Fitting a nanobody to an AraC family regulator

The site on this AraC family transcriptional regulator from Xanthomonadaceae poses two chemical problems at once. Aromatic and aliphatic side chains form a surface that invites nonpolar contact, while a neighboring loop rich in aspartate presents charges and backbone groups that need polar partners. A binder has to displace water from the first without leaving the second unsatisfied.

The target sequence is: MRDALELAAVRVTGGYLRPQTLVDGYLRLQAWIDENGIERNTSLLLGMSMDDPDIVPLEDCRYDFACTVPATIKRESGIRRTQIPAAHWATLNCVGDISIVEDAWTHLFRDWLPTSGWQAAALPAIEIFHQRPEVIGWDRFDLDCCLPVVPLAVG

The starting nanobody, 121 residues long, is: QVQLVESGGGLVQAGDSLRLSCAASGLTFSTHVMGWFRQAPGREREFVASISRSGNTDYGTDSVKGRFAISRDNAKNTMYLQMNSLKPEDTAVYYCAAFGSLYSIPTPPYWGQGTQVTVSS

Computed backbone of the complex, before any changes:
């Protein structure tokens, strides 16, 4: 169970097809963090994939970069504000290249979830970055894959 | 390791048809969104078509819609691009692409080596 997250976010559309827009969106968030004095030591850095390519064309698929913000930051602070409500999260830590991250998501959905007693919640799945991409590069990751879940049944 | 190998390119006349194939190995083919891109000399690589895990298709430009058809055969780990009514403007190197998981940060896809399609007038 994780508490609600208050977020400042930048949305990237079509990142699969134009990877430079992903980097540009991330840098916009980082600039906002610097301008608003968000302390990186106490703030989470997140990524959220918002769309299913089985439903949404790749050019329209959205990925949000976000950070947690303290309640003292004004809502009219030059960036989109959003919230993830309190939820249960199935979590798997990943250190490696993108294939390790993809394997972790596959494990959560194919291996763990069907026999877990849980079902996916109607909330975005998130990646919590433990190291910043501009430090370790965009081809390596140290992150948690976090799947929001609710109990299948109360019995 | 992931390998994508294109085949079926060649030299054809305007109005002809070609069928491109992309054989995939080193990945679980059925769980990946697959796509075709093309690059003409001196041009940026452009999106041609994609096919989702469940078979939903999308096409990059109006000039491609209705002439090209993407399909997949998960049992053969193979994706296809049927290209009909070819025009000289379709001349390009055609690349197969496999995209990552829908929950992952959208990194660049895995790429094939490309196959040349040349359409003469």
């Amino acid at each position: 169970m994780r508490d609600a997250l208050e977020l400042a976010a930048v949305r990237v559309t079509g990142g699969y097809l134009r990877p430079q827009t992903l980097v540009d969106g991330y840098l916009r968030l980082q600039a906002w963090i610097d301008e608003n004095g968000i302390e990186r030591n106490t703030s989470l850095l997140l990524g959220m994939s918002m769309d299913d390519p089985d439903i949404v064309p790749l050019e329209d698929c959205r990925y949000d970069f976000a950070c947690t913000v303290p309640a003292t930051i004004k809502r009219e602070s030059g960036i989109r504000r959003t919230q993830i409500p309190a939820a249960h999260w199935a979590t798997l830590n990943c250190v490696g290249d993108i294939s390790i991250v993809e394997d972790a998501w596959t494990h959560l959905f194919r291996d763990w979830l069907p026999t877990s007693g849980w079902q996916a919640a109607a909330l975005p799945a998130i990646e919590i970055f433990h190291q910043r991409p501009e430090v370790i590069g965009w081809d390596r990751f140290d992150l948690d894959c976090c799947l929001p879940v609710v109990p299948l049944a109360v019995g | 390791q992931v390998q994508l190998v294109e085949s079926g390119g060649g030299l054809v006349q305007a109005g002809d048809s070609l069928r491109l194939s992309c054989a995939a190995s080193g990945l679980t083919f059925s769980t990946h969104v697959m796509g075709w891109f093309r690059q003409a000399p001196g041009r940026e690589r452009e999106f041609v078509a994609s096919i989702s895990r469940s078979g939903n298709t999308d096409y990059g430009t109006d000039s491609v819609k209705g002439r090209f058809a993407i399909s997949r055969d998960n049992a053969k780990n193979t994706m296809y691009l049927q290209m009909n009514s070819l025009k000289p403007e379709d001349t390009a190197v055609y690349y197969c692409a496999a995209f990552g998981s829908l929950y992952s940060i959208p990194t660049p896809p895995y790429w094939g080596q490309g196959t040349q399609v040349t359409v003469s007038s």

Residues are numbered sequentially along each chain, without an antibody numbering scheme. All structures and binding effects here come from computation rather than measurement, and they may be mistaken.

In the starting model, the binder's CDR2 lies against the target's acidic loop around D54, while CDR3 reaches the nonpolar surface around the target's L22, Y63 and F65. Each step mutates the parent, meaning the best design so far, and is compared with it.

The first step combines Y103L and P106D in CDR3, and the predicted effect is negative. In the parent, the binder's Y103 rests against the target's W105, F109 and A125, and its P106 against G15, Y16, L22 and Y63. The mutant cannot be placed reliably on the target, so its contacts are unknown. Putting a carboxylate in proline's largely nonpolar surroundings is a plausible cost, but this step cannot separate the two mutations.

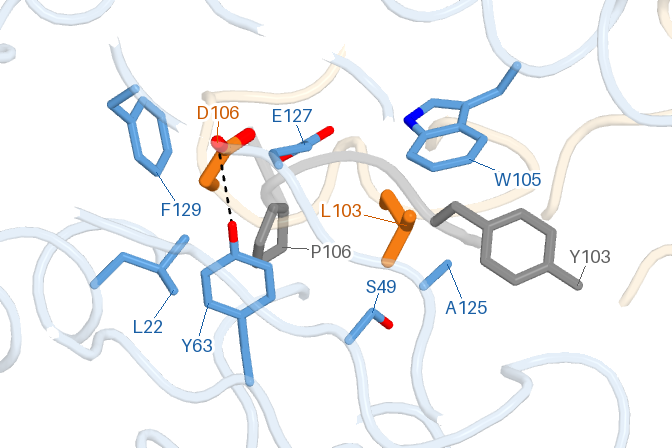
P106D and Y103L near the target's L22, Y63, W105 and F129, with old side chains in gray, new ones in orange and target residues in blue. These views use one predicted model apiece and draw its polar contacts as dashes; the text follows the consensus of the predictions, so the two can differ.

F99L, also in CDR3, is predicted to strengthen binding greatly. The phenylalanine lies against the target's Y16, whereas leucine only grazes Y16, L17 and L58. Elsewhere, the binder's H32 meets the target's E102, S52 meets P53, and N56 moves its hydrogen bond from the backbone of D54 to that of P53, although L102 loses a backbone bond to S49. Since leucine itself touches so little, the benefit may come from letting the surrounding loops settle. The F99L design becomes the parent.

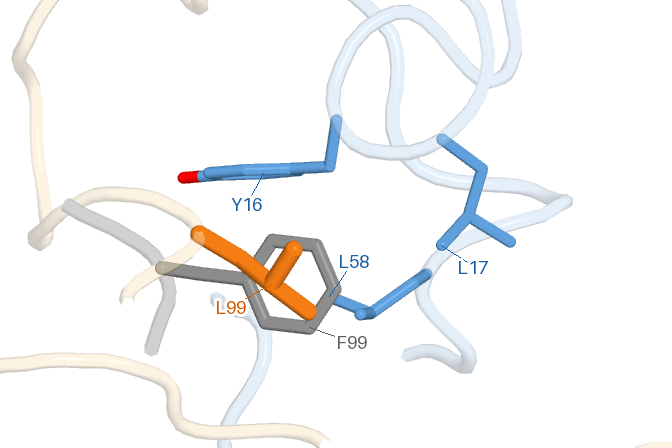
F99L beside the target's Y16, L17 and L58.

With T31Y and V33I together in CDR1, the design is predicted to bind much more weakly. Tyrosine turns a glancing contact with the target's T106 and R110 into a close one and hydrogen bonds to R110. Isoleucine keeps valine's contacts with P53 and L58 and adds Y16. However, the binder's R53 loses its salt bridge to the target's D52, and S52 and N56 let go of P53. The added bulk may displace CDR2, though neither mutation can be blamed individually.

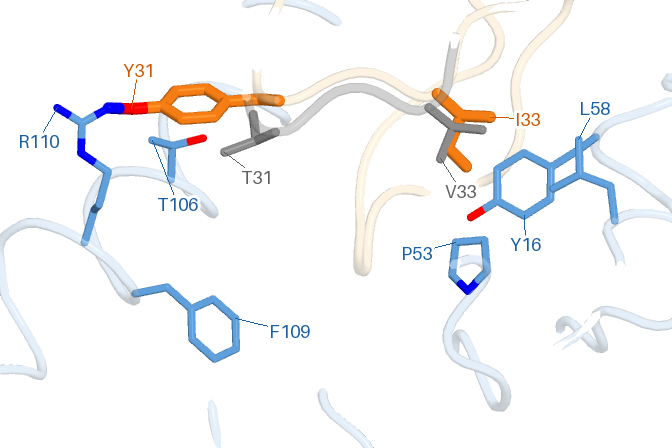
V33I and T31Y with the target's Y16, P53, L58, T106 and R110.

The next step pairs S54H in CDR2 with S101K in CDR3, and the predicted effect is strongly negative. In the parent, the binder's S54 hydrogen bonds to the target's D54, and S101 makes a backbone hydrogen bond with Y16. The mutant has no dependable modelled arrangement. Both mutations replace a small serine with something much larger, and either might crowd the interface.

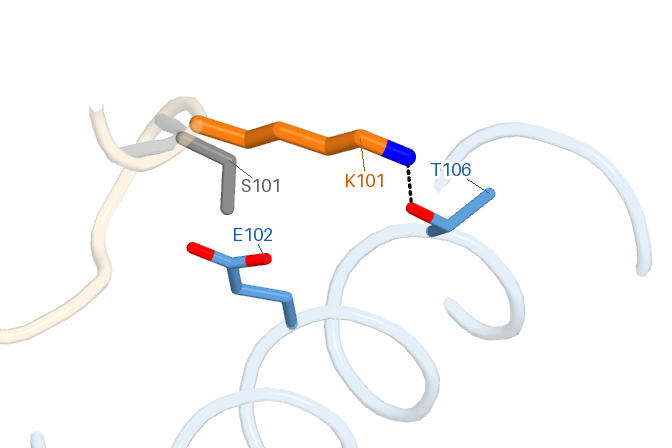
S101K near the target's E102 and T106.

L99P, in CDR3, is predicted to weaken binding sharply. Proline sits against the target's L58, in place of leucine's light contacts with Y16, L17 and L58. The binder's S104 gains a backbone hydrogen bond to Y16, but S52 and N56 lose their hold on the acidic loop. Proline restricts the backbone and lacks an amide hydrogen, so it may reshape the base of CDR3. Leucine seems to offer a useful compromise, less bulky than phenylalanine and less constraining than proline.

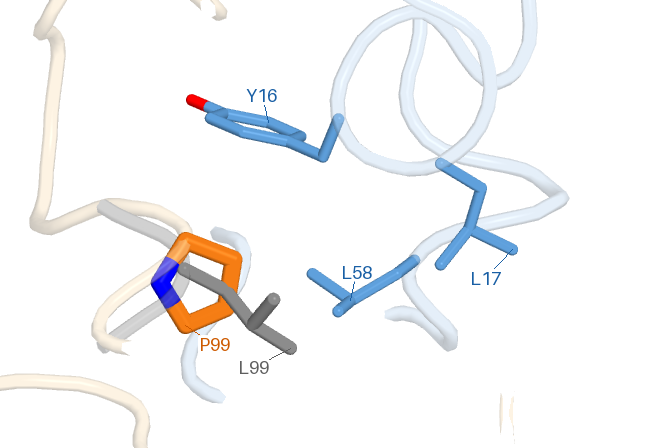
L99P with the target's Y16, L17 and L58.

For the CDR3 pair I105L and P109S, the predicted effect is negative. The binder's I105 nestles among the target's L22, Y63, F65, F129, W138 and F141, with a backbone hydrogen bond to E127. Leucine retains all of this except W138. Serine at 109 touches the target's I98 instead of P19, and the binder's T107 and N56 lose contact with F141 and D54, respectively. Altered branching in the pocket or the loss of proline's rigidity could be responsible.

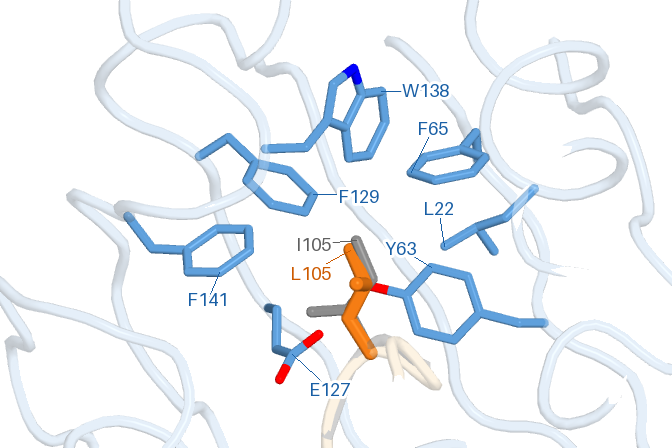
I105L among the target's L22, Y63, F65, F129, W138 and F141.

S54H on its own, in CDR2, is predicted to strengthen binding. Histidine preserves serine's backbone and side-chain hydrogen bonds with the target's D54 and also lays its ring against that residue. It probably helps by covering more surface while remaining a polar partner for the carboxylate. The earlier loss with this mutation therefore points to S101K, alone or in combination. S54H is carried forward into the new parent.

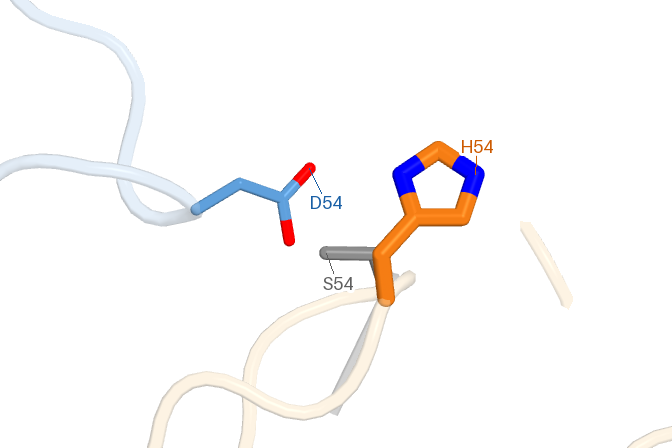
S54H beside the target's D54.

D58F, at the end of CDR2, has a large negative predicted effect. The binder's aspartate touches the target's P57 and L58 and hydrogen bonds to the backbone of L58, whereas phenylalanine keeps only the P57 contact. Despite some gains elsewhere, S52 and N56 separate from the target's P53, and H54 loses its backbone bond to D54. Proline and leucine may look like natural neighbors for an aromatic ring, but the ring cannot replace a hydrogen bond to their backbone.

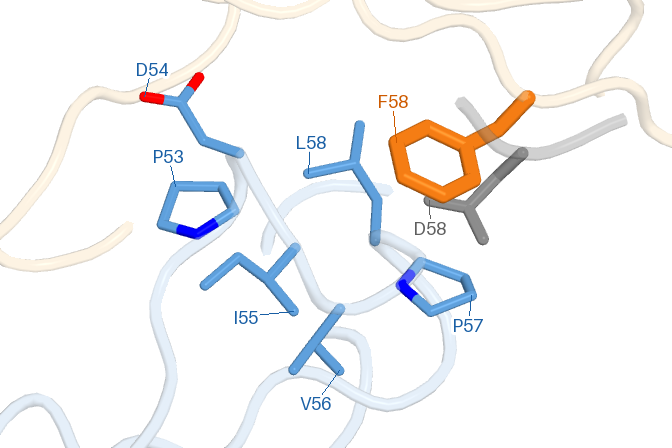
D58F along the target's loop from P53 to L58.

The CDR1 mutation V33M is predicted to weaken binding. Like isoleucine before it, methionine reaches the target's Y16 as well as P53 and L58, and again the binder's R53 loses its salt bridge to D52. R53 also draws away from close contact with D54. Both designs with a larger residue at 33 thus gain a local contact and give up an ionic one, which suggests that valine already fills the useful space.

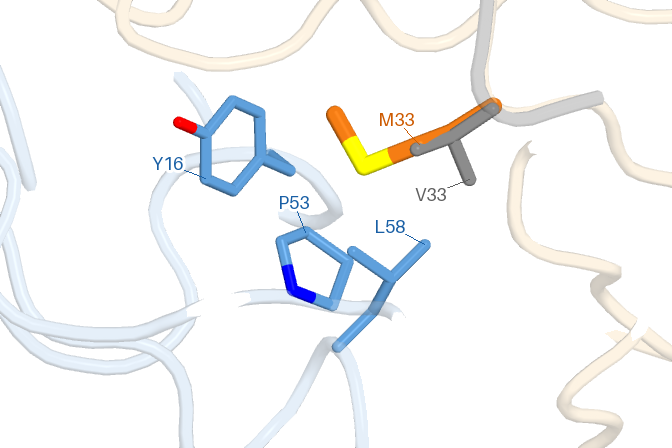
V33M with the target's Y16, P53 and L58.

With L102F and T107L in CDR3, the design is predicted to bind more tightly. Leucine at 102 touches the target's D52 and F109, while phenylalanine spreads across S49, D51, D52 and P53. At 107, threonine's contacts with I98 and F141 give way to leucine's with P19, L22 and W138. The binder's P108 and P109 pick up I98 and P19, respectively, though Y103 and R53 shed some contacts. A broad ring against the loop and a nonpolar side chain among nonpolar neighbors could each help, but their shares are unknown. Both mutations enter the parent.

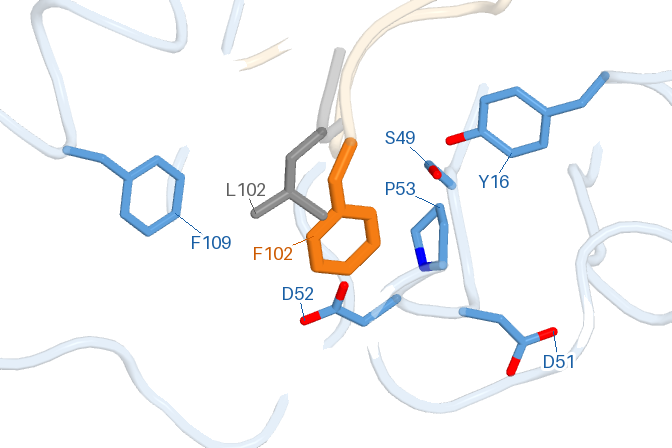
L102F near the target's S49, D51, D52, P53 and F109.

S50D, at the start of CDR2, is predicted to weaken binding substantially. Serine only brushes the target's L58, whereas aspartate presses against it, and the binder's D58 loses its contacts with P57 and L58, hydrogen bond included. The new carboxylate gains no polar partner on the target and may repel the binder's own D58.

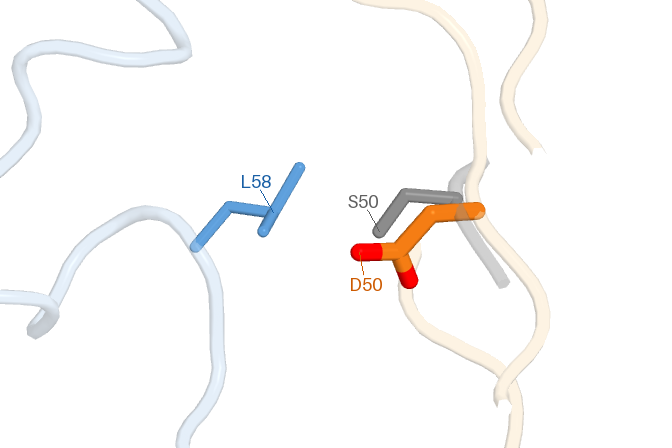
S50D beside the target's L58.

For N56G in CDR2, the predicted effect is negative. Asparagine hydrogen bonds to the backbone of the target's P53 and leans on D54, while glycine makes no lasting contact. The binder's R53 gains a backbone bond to D54, but S52 leaves P53, and D58 loses both P57 and its hydrogen bond to L58. The asparagine appears to hold its neighbors in place as well as making contacts of its own.

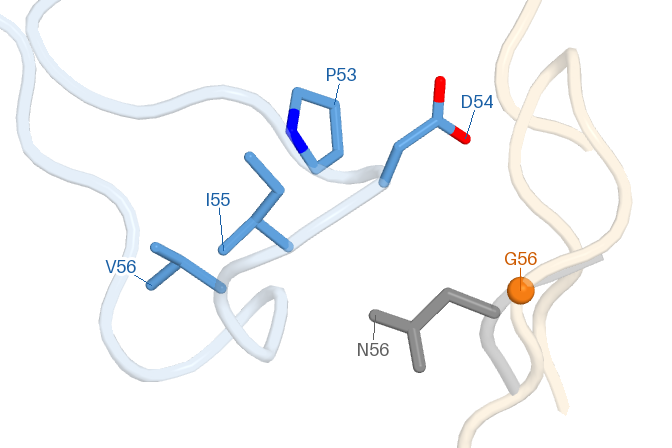
N56G near the target's P53, D54, I55 and V56.

D58N, in CDR2, leaves predicted binding essentially unchanged, so the parent stays. Asparagine keeps the contact with the target's L58 and the hydrogen bond to its backbone, giving up only P57. Set beside D58F, this suggests that the position needs a compact hydrogen-bonding group and that the negative charge is dispensable.

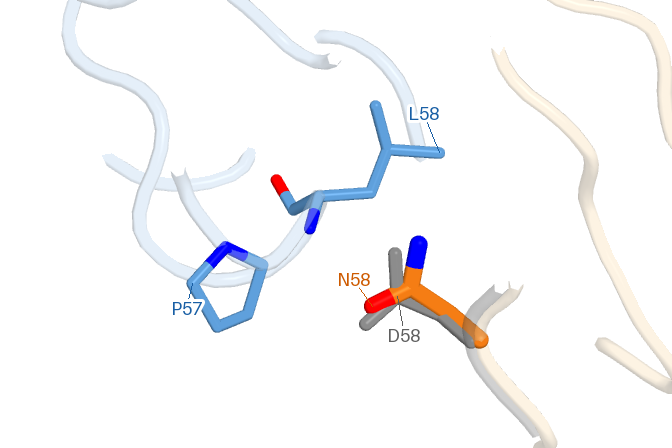
D58N with the target's P57 and L58.

Y103N, in CDR3, also has a neutral predicted effect and is not retained. Asparagine still touches the target's W105 and F109, loses tyrosine's contact with A125, and adds backbone hydrogen bonds with S49 and W105. The new bonds may offset the lost ring. This tolerance casts more suspicion on P106D in the first step, although Y103L is never tested alone.

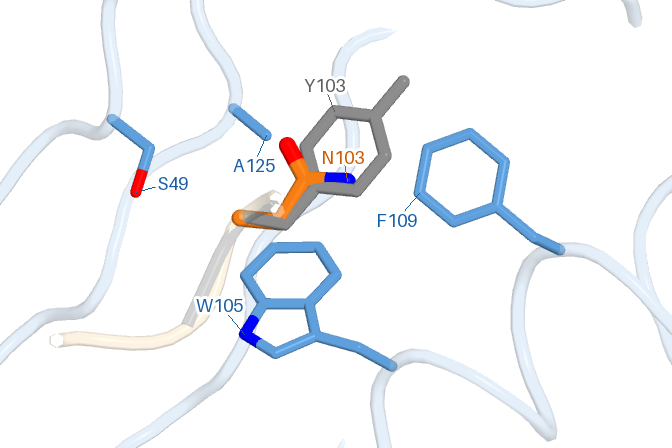
Y103N among the target's S49, W105, F109 and A125.

The CDR2 mutation N56D is predicted to weaken binding. The hydrogen bond to the backbone of the target's P53 disappears, and the new negative charge sits close to D54. The binder's S52 and D58 lose the same contacts as with glycine. Aspartate has nearly the shape of asparagine but cannot donate a side-chain hydrogen bond, so the missing donor may explain both results, with repulsion a further possible cost here.

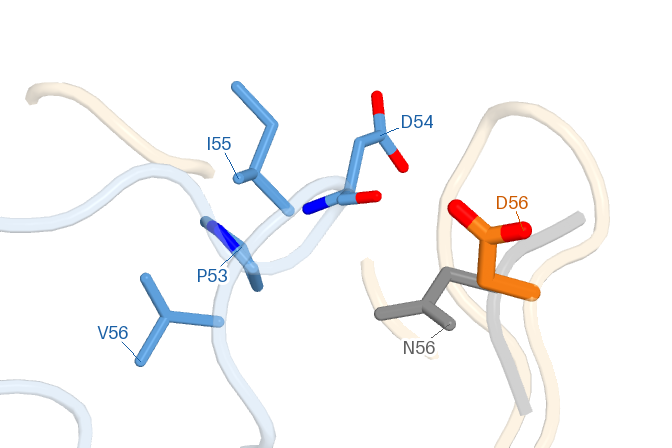
N56D near the target's P53, D54, I55 and V56.

Combining D58N in CDR2 with Y103N in CDR3 makes no appreciable difference to predicted binding. Each asparagine repeats the contacts it makes alone, with the target's L58 in one case and S49, W105 and F109 in the other. The binder's R53 loses its salt bridge to D54, at no evident net cost. The two neutral mutations remain neutral together, and the parent is kept.

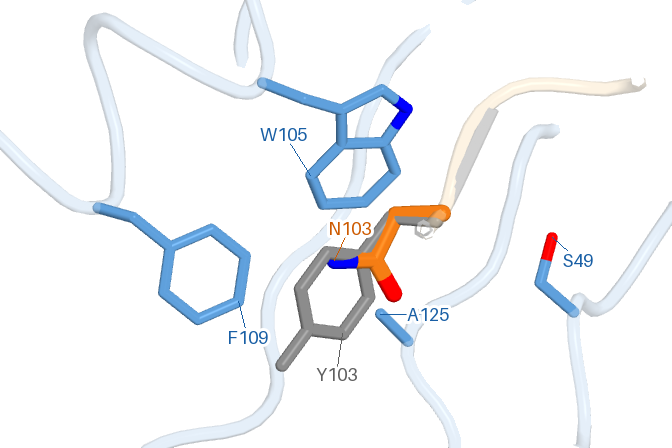
Y103N in the double mutant, with the target's S49, W105, F109 and A125.

With L107V in CDR3, the design is predicted to bind about as tightly as the parent. Valine reaches the same target residues as leucine, P19, L22 and W138, while the binder's D58 loses some contact with L58. This patch appears to accept either aliphatic side chain, and leucine stays.

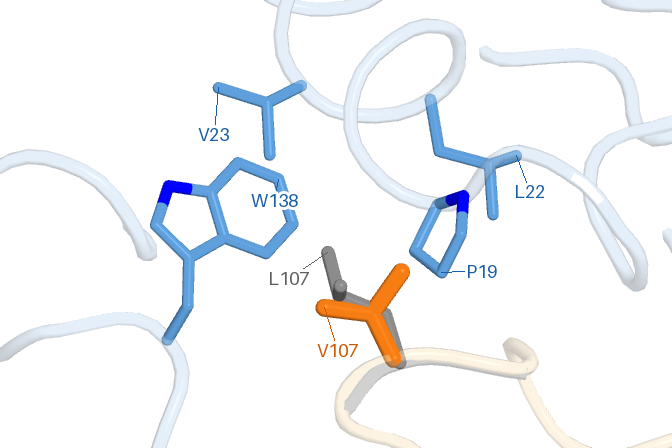
L107V near the target's P19, L22, V23 and W138.

The best design overall carries S54H, F99L, L102F and T107L. It is predicted to bind much more tightly than the starting nanobody, and its interface is modelled with confidence.

Its sequence is: QVQLVESGGGLVQAGDSLRLSCAASGLTFSTHVMGWFRQAPGREREFVASISRHGNTDYGTDSVKGRFAISRDNAKNTMYLQMNSLKPEDTAVYYCAALGSFYSIPLPPYWGQGTQVTVSS

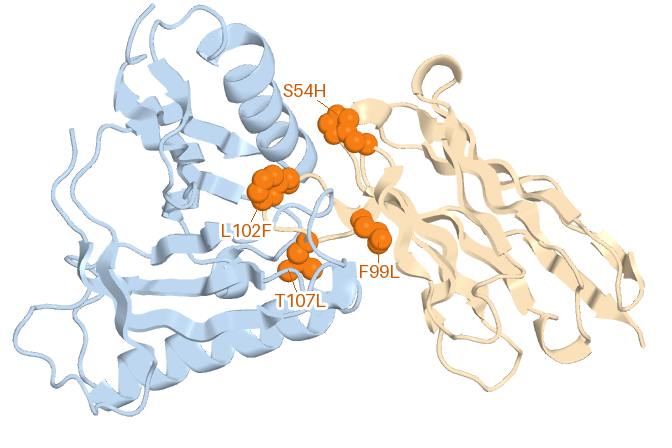
The final complex, with the target in pale blue, the binder in pale orange and the side chains that differ from the start as orange spheres.

On the target's nonpolar surface, the predictions favor a closely fitted CDR3. The binder's I105 sits among Y63, F65 and F141, P106 lies against Y16, L22 and Y63, and leucine or valine at 107 covers P19, L22 and W138. Phenylalanine at 102, adopted together with L107, reaches the edge of the acidic loop. Position 103 accepts tyrosine or asparagine, and 99 does best with leucine despite making little direct contact.

Along the acidic loop, the predictions favor well-placed polar groups in CDR2: S52, R53 and H54 around the target's D54, an asparagine donor at 56 for the backbone of P53, and aspartate or asparagine at 58 for the backbone of L58. They disfavor new negative charge at the binder's 50 and 56, an aromatic ring at 58, proline at 99 and enlargement of V33, and on less direct evidence, lysine at 101 and aspartate at 106. An added contact is generally a poor bargain when it loosens the hold of CDR2 on this loop.